Mutating a nanobody against a Bacillales cytochrome c

The target is a class I cytochrome c from Bacillales, possibly just one domain of it: MKKRLLIASLALLTLGACSNDDQATKNKHNKQNTEAADSLYKQNCARCHGVDLQGNIGPSLQKIGSKYSAKEIKGIIENGRNGMPGGILTGGDAKLLGEWLQKNYK

The starting nanobody, numbered sequentially along the chain: QVQLVESGGGLVQAGDSLTLSCAASGRTFGIIAMGWFRQHPGKEREFVASITLRGSATYYADSVKGRFTISRDDVKNMVYLQMNSLKPEDTAVYYCAALRLDISGSRRRLTFYWGQGTQVTVSS

A model of the two together, with the target as the first chain:
Amino acid sequence: MKKRLLIASLALLTLGACSNDDQATKNKHNKQNTEAADSLYKQNCARCHGVDLQGNIGPSLQKIGSKYSAKEIKGIIENGRNGMPGGILTGGDAKLLGEWLQKNYK
Amino acid sequence: QVQLVESGGGLVQAGDSLTLSCAASGRTFGIIAMGWFRQHPGKEREFVASITLRGSATYYADSVKGRFTISRDDVKNMVYLQMNSLKPEDTAVYYCAALRLDISGSRRRLTFYWGQGTQVTVSS
Repeated sequence: MKKRLLIASLALLTLGACSNDDQATKNKHNKQNTEAADSLYKQNCARCHGVDLQGNIGPSLQKIGSKYSAKEIKGIIENGRNGMPGGILTGGDAKLLGEWLQKNYK
Repeated sequence: QVQLVESGGGLVQAGDSLTLSCAASGRTFGIIAMGWFRQHPGKEREFVASITLRGSATYYADSVKGRFTISRDDVKNMVYLQMNSLKPEDTAVYYCAALRLDISGSRRRLTFYWGQGTQVTVSS
């Protein structure tokens, strides 16, 4: 058992890996949020706003992040607007989608 | 559960006007928007115009803005597409669409309904 404590040099390498794990954890979280937002959009919004946000029965969203903050977009999703029904998404899902739209579609 | 019947298609000359009509029947209470799509030969169906059920909000594809006007008769559940200054590139099968919101408990579902389509042909 203690023979493998020559792995103490490996422990320093694992400290480097812990730093990489922290960065990898942040990157994995951001990637998961982006993938989740894209999926939420396609499942809940794309039929009205287009797969490429170009507009469909509802208006284009390609510049929505230039018009509204993430919090405002969340509010529109939850409360509705101008004939768009509210409550299609709520809470954390609406927040995630609002942030994704604001960041990626200016 | 929603039936859409289009009328008013036909053959016209470039520069002419044409009015399409769409009647919705059946379970129409939950319809939140109606609109028009068109399909050119060999292409996917594309958006043309839409109108919200209870608001006055209208939306148009860029290619038809200023030439086409959508309107609605809420009492009759009718939607109209006035098409002015028609061009040969407006030639397509035009489909009426309705978007219905269904609420069951806490769940919300959006369903598209489609008409059979009406041919519009614009000759030069």

All structures and outcomes below are computed predictions, and none has been checked by experiment.

Step 1. The first mutations are A33M/R109T. Ala33, in the nanobody's CDR1, rests against target Ile57, while Arg109 in CDR3 has no lasting contact with the target. The variant is predicted to bind more tightly and becomes the parent, the design that further mutations build on. Met33 still meets target Ile57, and framework Phe37 now joins it, though binder Leu99 loses target Cys48. Thr109 stays clear of the target. A longer, flexible hydrophobic side chain plausibly covers the isoleucine better than alanine does, but the two mutations are not tested separately.

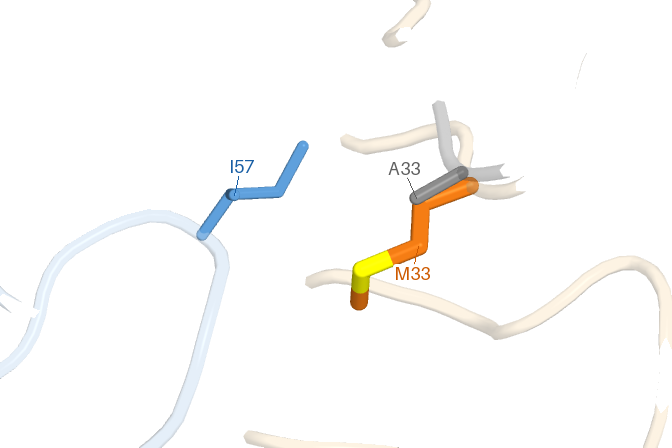
A33M beside target Ile57, with the old side chain in gray, the new one in orange and target residues in blue. Only one of the repeated predictions is pictured each time, with dashes for its possible hydrogen bonds; the discussion ignores those that don't recur across predictions.

Step 2. Next comes Y59R/L99I/R108K/F112W. In CDR2, Tyr59 lies against target Pro59. In CDR3, Leu99 touches target Ile57, Arg108 hydrogen-bonds to the Gly87 backbone and contacts Ile88, and Phe112 meets Arg47 and Ile57. This set outperforms the parent in silico and is carried forward. Arg59 hydrogen-bonds to the backbone of target Asn56, Ile57 and Gly58 while staying against Pro59. Trp112 adds target Cys48, Ile99 keeps Ile57, and Lys108 bonds to Gly86 instead, leaving Ile88. Binder Leu110 loses its backbone hydrogen bond to target Arg47. Arginine's guanidinium suits a loop with exposed carbonyls, so it is a likely contributor, as is the larger ring at 112.

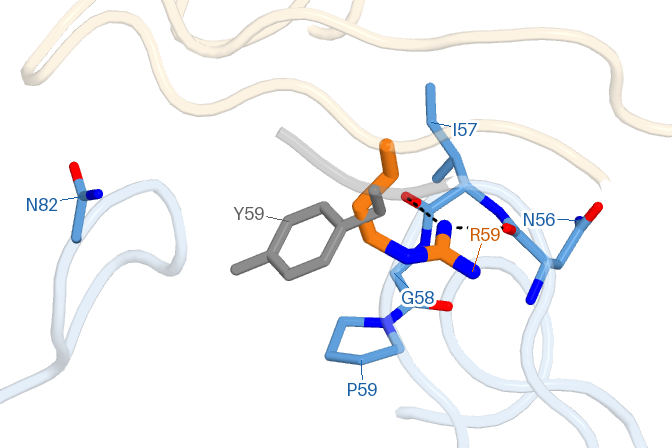
Y59R with target Asn56, Ile57, Gly58, Pro59 and Asn82.

Step 3. M34V/A57I changes a CDR1 and a CDR2 residue, neither of which holds a consistent contact in the parent. The pair is predicted to bind more tightly, so both mutations stay. The binder's new Ile57 reaches target Asn82, and Val34 grazes the target's own Ile57. The added bulk at binder position 57 may fill space at the edge of the interface, although Val34 could also help by adjusting how CDR1 sits.

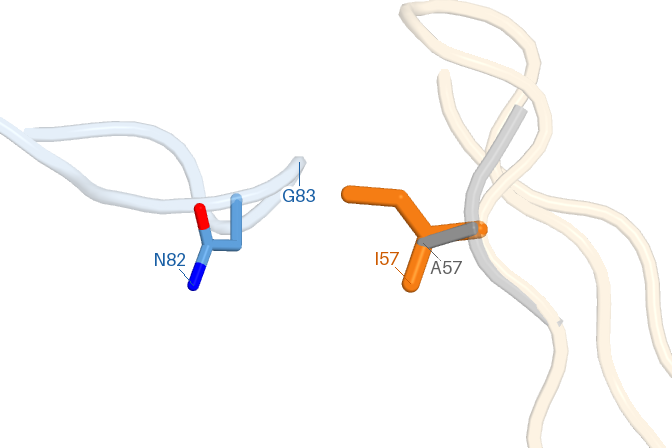
A57I next to target Asn82 and Gly83.

Step 4. In R54V/K108R, CDR2 Arg54 starts without a regular partner on the target, while Lys108 bonds to the target's Gly86 backbone and leans on Gly87. Predicted binding is essentially unchanged, and the parent is retained. Val54 makes no persistent contact either. Arg108 keeps the Gly86 bond and also reaches Ile88, which suggests that either long, basic side chain can do this job.

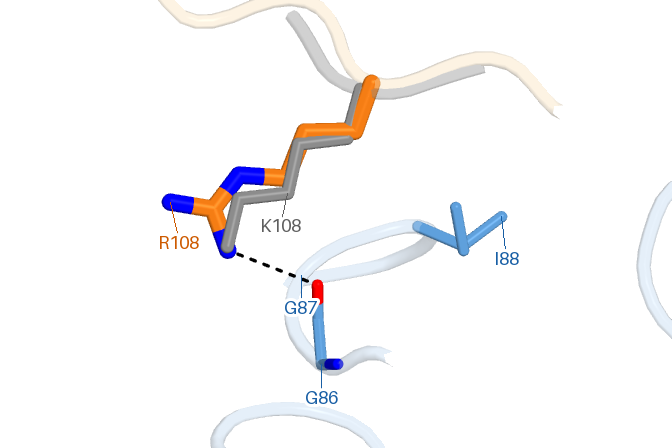
K108R alongside target Gly86, Gly87 and Ile88.

Step 5. Now take M33A/I57D/K108Y/W112F. Met33 covers target Ile57, binder Ile57 meets target Asn82, Lys108 bonds to Gly86, and Trp112 spans Arg47, Cys48 and Ile57. The variant underperforms by a wide margin in silico and is dropped. Ala33 and Asp57 only brush their partners, and Phe112 no longer reaches target Ile57. Tyr108 lies along target Gly86 to Ile88 without the hydrogen bond. Binder Leu110 regains its backbone bond to target Arg47, evidently not enough to compensate. Thinner coverage of target Ile57 is a likely cost, but several contacts weaken at once.

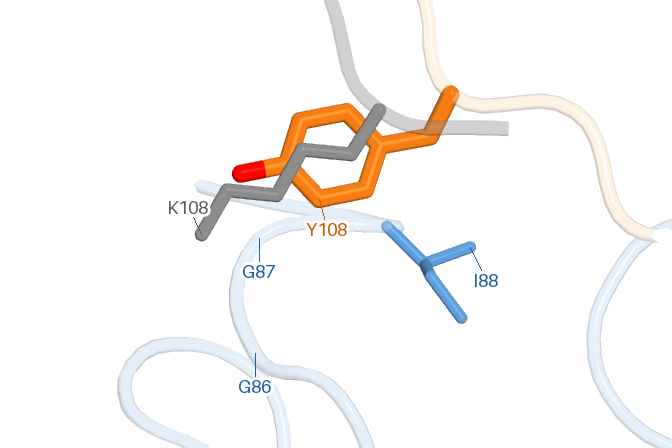
K108Y near target Gly86, Gly87 and Ile88.

Step 6. R59Y/K108R replaces the arginine that bonds to the target backbone from Asn56 to Gly58 and the lysine that bonds to Gly86. The result is predicted to bind more weakly, and the parent stands. Tyr59 keeps only target Pro59, Arg108 touches Gly87 without a hydrogen bond, and binder Leu110 slips off target Ile88. Since K108R was part of a neutral pair in step 4, the loss of Arg59's backbone bonds is the likelier cause.

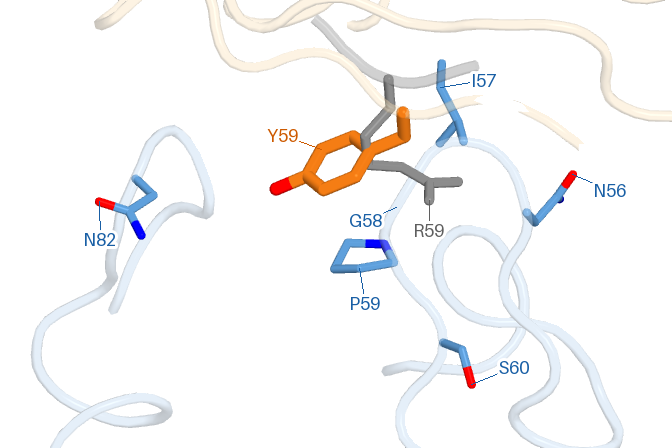
R59Y with the target loop from Asn56 to Ser60, and Asn82.

Step 7. With I32L/T109N, the residues replaced are CDR1 Ile32, which sits on target Pro85, and Thr109, which skims Ile88. This pair underperforms the parent in silico and is not kept. Leu32 still meets Pro85, while Asn109 loses the faint Ile88 contact. So small a difference in contacts explains little. Both mutations remove a beta-branched side chain, which could alter the shape of the loops.

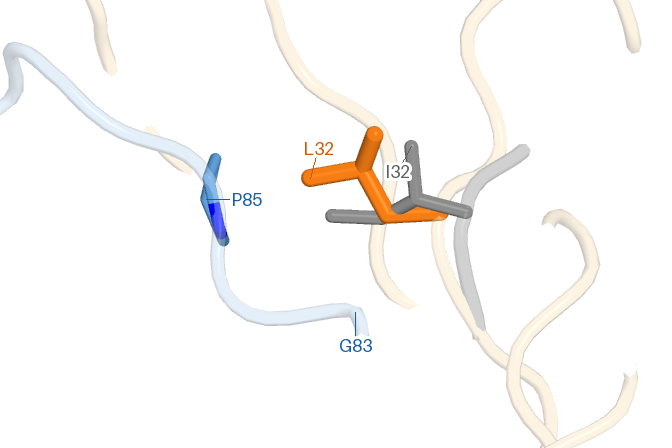
I32L beside target Gly83 and Pro85.

Step 8. The next combination is I32V/R54V/D102E/K108R. Ile32 contacts target Pro85 and Lys108 bonds to Gly86, whereas Arg54 and CDR3 Asp102 have no stable target partners. Tighter binding is predicted, making this the new parent. Val32 stays on Pro85, Val54 lightly touches target Gly83, Glu102 remains out of contact, and Arg108 preserves the Gly86 bond. R54V/K108R made no real difference in step 4, which points toward I32V, D102E or the combination. The contacts themselves offer no clear explanation.

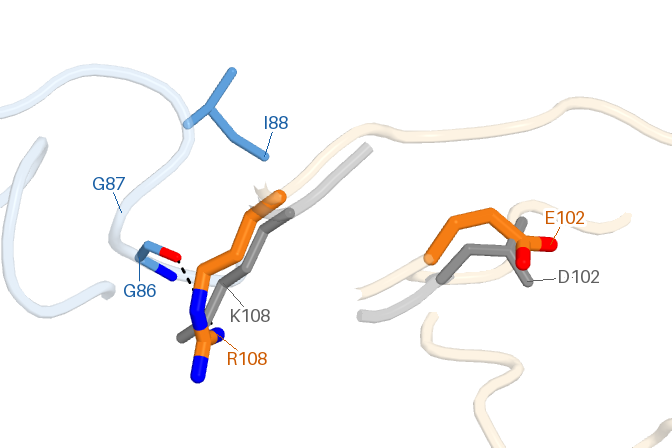
K108R and D102E, shown with target Gly86, Gly87 and Ile88.

Step 9. V34E/G35M/R108L/T109Y alters two CDR1 residues at the fringe of target Ile57, along with the arginine bonded to Gly86 and the threonine skimming Ile88. The variant is predicted to bind far more weakly and is discarded. It has no reliable modelled pose, so its contacts cannot be read. Position 34 usually points into a nanobody's core, where a charge is costly, and methionine at 35 may crowd target Ile57. Leucine at 108 also lacks a side-chain hydrogen-bond donor.

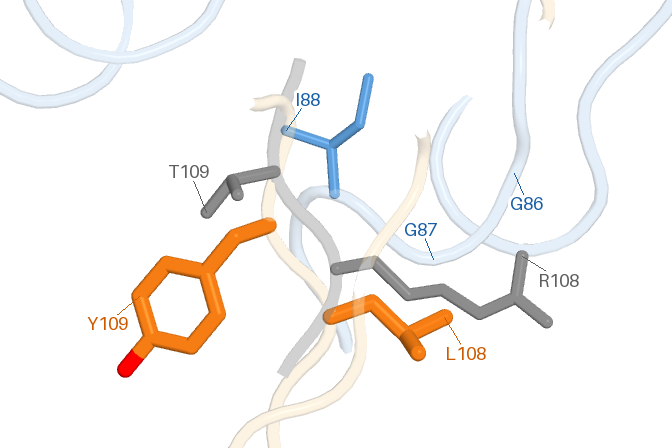
R108L and T109Y with target Gly86, Gly87 and Ile88.

Step 10. Consider F29S/R59Y/I103V/W112F. Phe29 in CDR1 and Ile103 in CDR3 are not regular contact residues, while Arg59 bonds to the target's Asn56 to Gly58 backbone and Trp112 meets Arg47, Cys48 and Ile57. In silico the variant underperforms, leaving the parent in place. Ser29 and Val103 stay off the target, Tyr59 retains only Pro59, and Phe112 loses target Ile57. The likely cost is a looser hold on this one target loop from two directions.

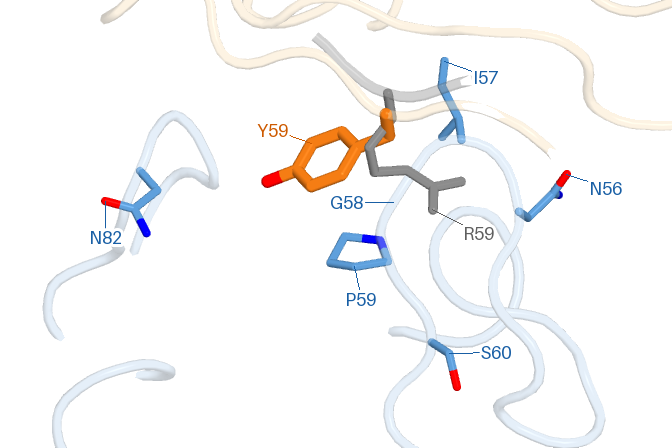
R59Y facing target Asn56 through Ser60, with Asn82 also drawn.

Step 11. In S50R/R59K/R108L/T109W, CDR2 Ser50 starts out against target Ile57 and hydrogen-bonded to its backbone. Arg59 bonds to the same loop, Arg108 bonds to Gly86, and Thr109 grazes Ile88. Much weaker binding is predicted, and none of these mutations is kept. The complex cannot be modelled with confidence. Arginine may simply be too large for the space Ser50 occupies, and lysine has fewer ways to donate hydrogen bonds than Arg59, but no single mutation can be blamed.

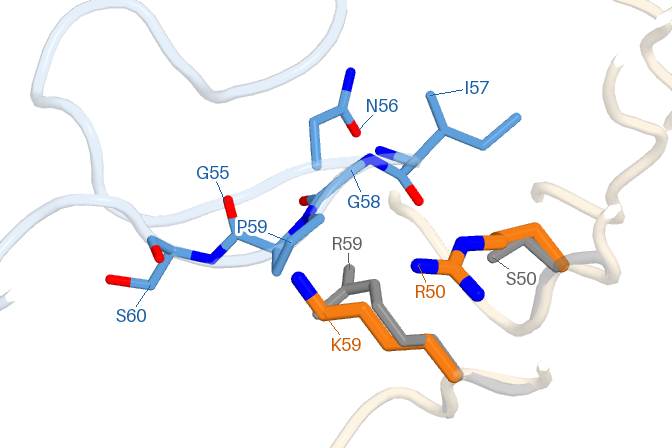
R59K and S50R, laid onto the parent's pose, with target Gly55 through Ser60.

Step 12. R59Y/I103V/T109S/W112F again changes Arg59 on the target's Asn56 to Gly58 backbone, the noncontacting Ile103, and Trp112 on Arg47, Cys48 and Ile57, this time with Thr109 at the edge of Ile88. The design is predicted to bind more weakly than the parent and is set aside. Ser109 keeps the light touch and Val103 gains none, while Tyr59 lacks the backbone bonds and Phe112 misses target Ile57. With Phe29 intact here, F29S is not needed to explain the decline in step 10.

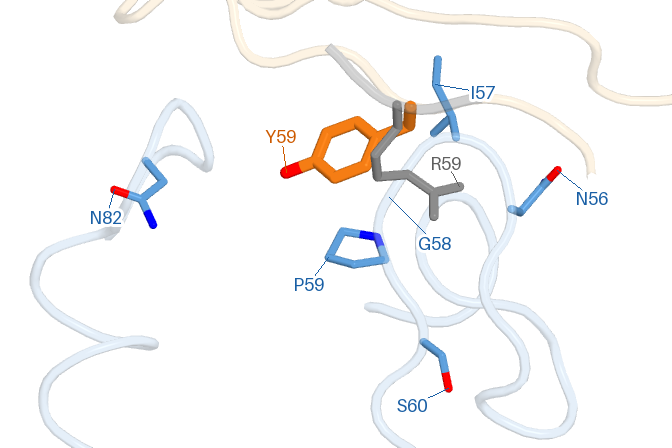
R59Y and the nearby target residues Asn56 to Ser60 and Asn82.

Step 13. V54I/R59Y/I103V/W112F combines those same mutations at 59, 103 and 112 with one at Val54, which brushes target Gly83. It underperforms in silico, so the parent carries on. Ile54 makes marginal contact with target Asn82 and Gly83, and Val103 makes none. This time Phe112 keeps target Ile57 as well as Arg47 and Cys48, yet Tyr59 again touches only Pro59. The missing Arg59 hydrogen bonds are common to every R59Y variant and remain the most consistent explanation.

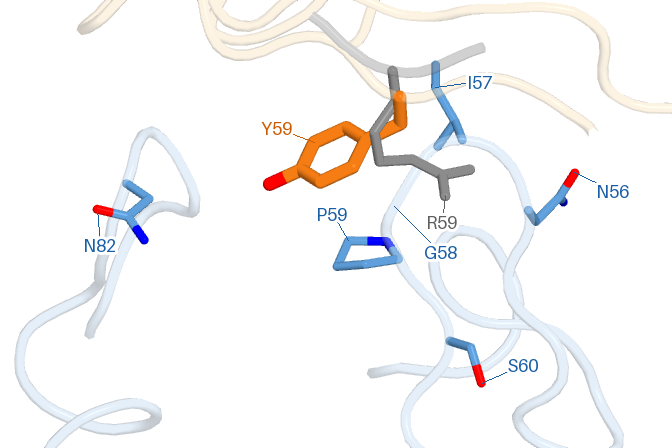
R59Y shown against target Asn56, Ile57, Gly58, Pro59, Ser60 and Asn82.

Step 14. The mutations here are G35N/T52V/I57V/L110W. Gly35 lies at the margin of target Ile57, CDR2 Thr52 rests on Gly83, binder Ile57 meets target Asn82, and CDR3 Leu110 contacts Pro85 and Ile88. The variant falls far below the parent in silico and is abandoned. No trustworthy binding mode emerges. Tryptophan may overfill the leucine's site, and asparagine may not fit where glycine sits, though both ideas are only inferences from size.

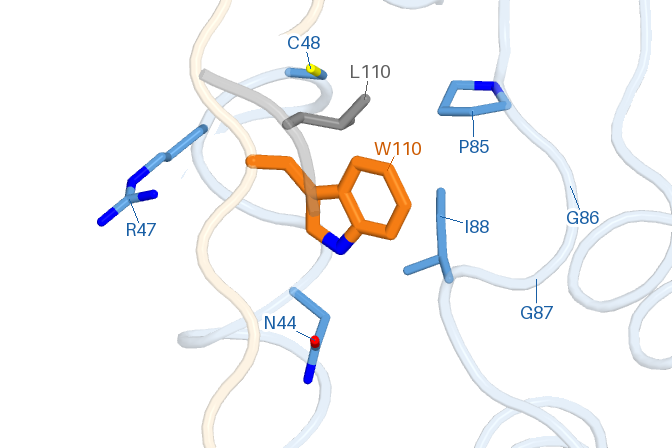
L110W among target Asn44, Arg47, Cys48 and Pro85 through Ile88.

Step 15. V54T/R108M swaps the valine grazing target Gly83 and the arginine bonded to the Gly86 backbone. Predicted binding is weaker, and the parent is unchanged. Thr54 touches Gly83 as lightly as valine does. Met108 still lies against target Gly87 but cannot donate the hydrogen bond, so the likely lesson is that length alone does not replace a basic tip here.

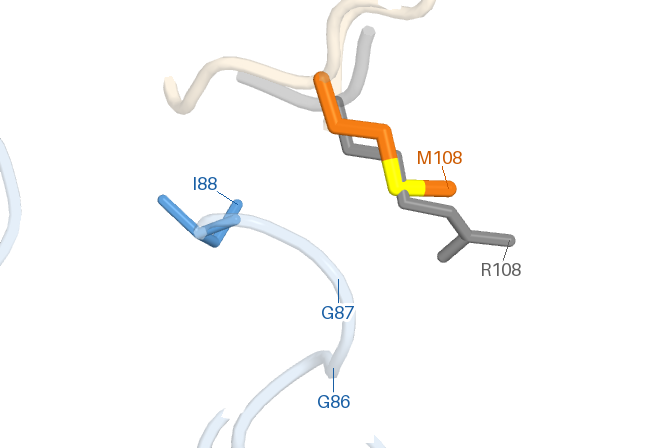
R108M next to target Gly86, Gly87 and Ile88.

Step 16. T52S/L110V shortens Thr52, which contacts target Gly83, and Leu110, which contacts Pro85 and Ile88. This variant is predicted to bind much more weakly and is not adopted. Ser52 holds on to Gly83, but Val110 loses Pro85 and only skims target Arg47 and Ile88. Valine is probably too short to bridge that hydrophobic patch, although the lost methyl at 52 may also matter.

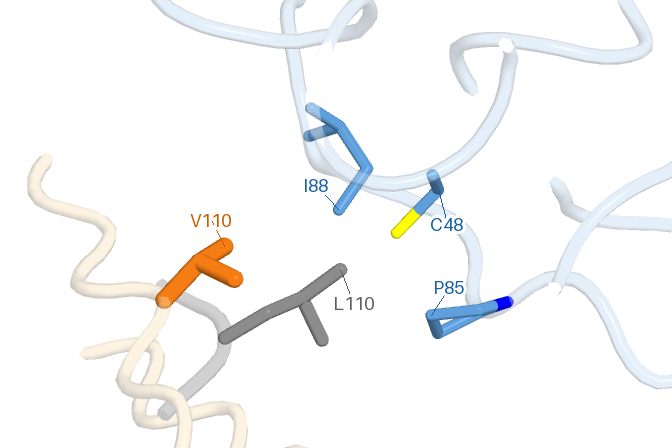
L110V with target Cys48, Pro85 and Ile88.

Step 17. In G35E/L101F, Gly35 starts at the edge of target Ile57 and CDR3 Leu101 sits against Pro85. The pair underperforms heavily in silico, and the parent is kept. The modelled placement is too uncertain to assign contacts. Glutamate would bring bulk and charge close to a hydrophobic target residue, and phenylalanine may crowd Pro85. Every variant that replaces Gly35 fares this way, though always with other mutations present.

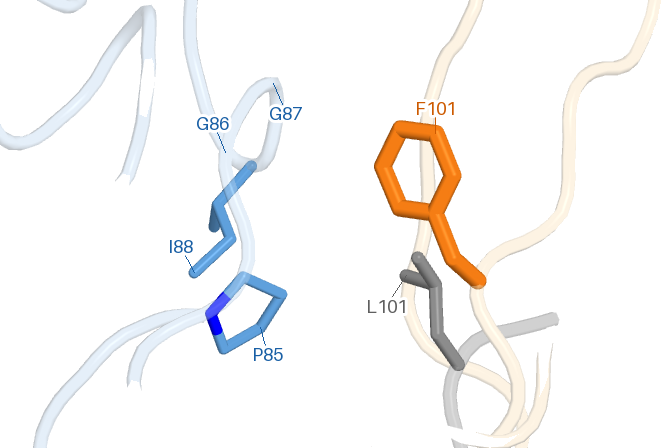
L101F beside target Pro85, Gly86, Gly87 and Ile88.

The best design overall is the one from step 8. It is predicted to bind far more tightly than the starting nanobody, with a confidently modelled interface, and carries I32V/A33M/M34V/R54V/A57I/Y59R/L99I/D102E/R109T/F112W, with position 108 back at arginine.

Its sequence is: QVQLVESGGGLVQAGDSLTLSCAASGRTFGIVMVGWFRQHPGKEREFVASITLVGSITRYADSVKGRFTISRDDVKNMVYLQMNSLKPEDTAVYYCAAIRLEISGSRRTLTWYWGQGTQVTVSS

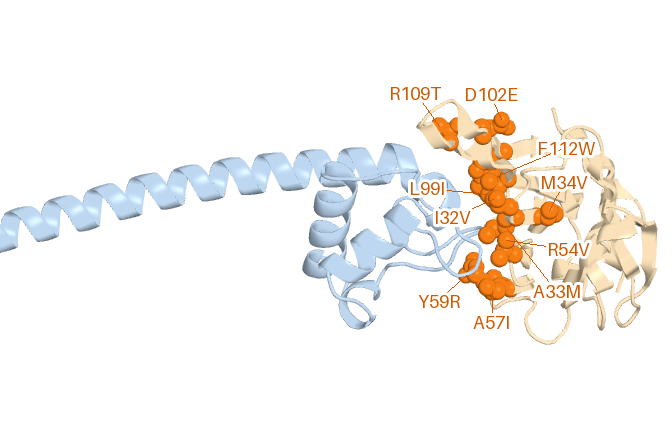
The final complex, with the target in pale blue, the binder in pale orange and the side chains that differ from the start as orange spheres.

The predictions favor a binder that surrounds target Ile57 with hydrophobic side chains, here Met33, Phe37, Phe47, Ile99 and Trp112, the last also covering target Arg47 and Cys48. They favor hydrogen-bond donors for the backbone of that same loop: a small serine at binder position 50 and, most consistently, arginine at 59.

Along the target's Asn82 to Ile88 stretch, the preference is for moderately sized side chains, with binder Ile57 at Asn82, Thr52 at Gly83, Val32 and Leu101 at Pro85, and Leu110 across Pro85 and Ile88. Arginine or lysine at 108 supplies the bond to the Gly86 backbone.

The predictions disfavor tyrosine at 59, a nonbasic residue at 108, and either valine or tryptophan at 110. They also caution against charge at 34 and added bulk at 35, 50 or 101. All of these mutations appear alongside others, so the evidence against any one of them is indirect.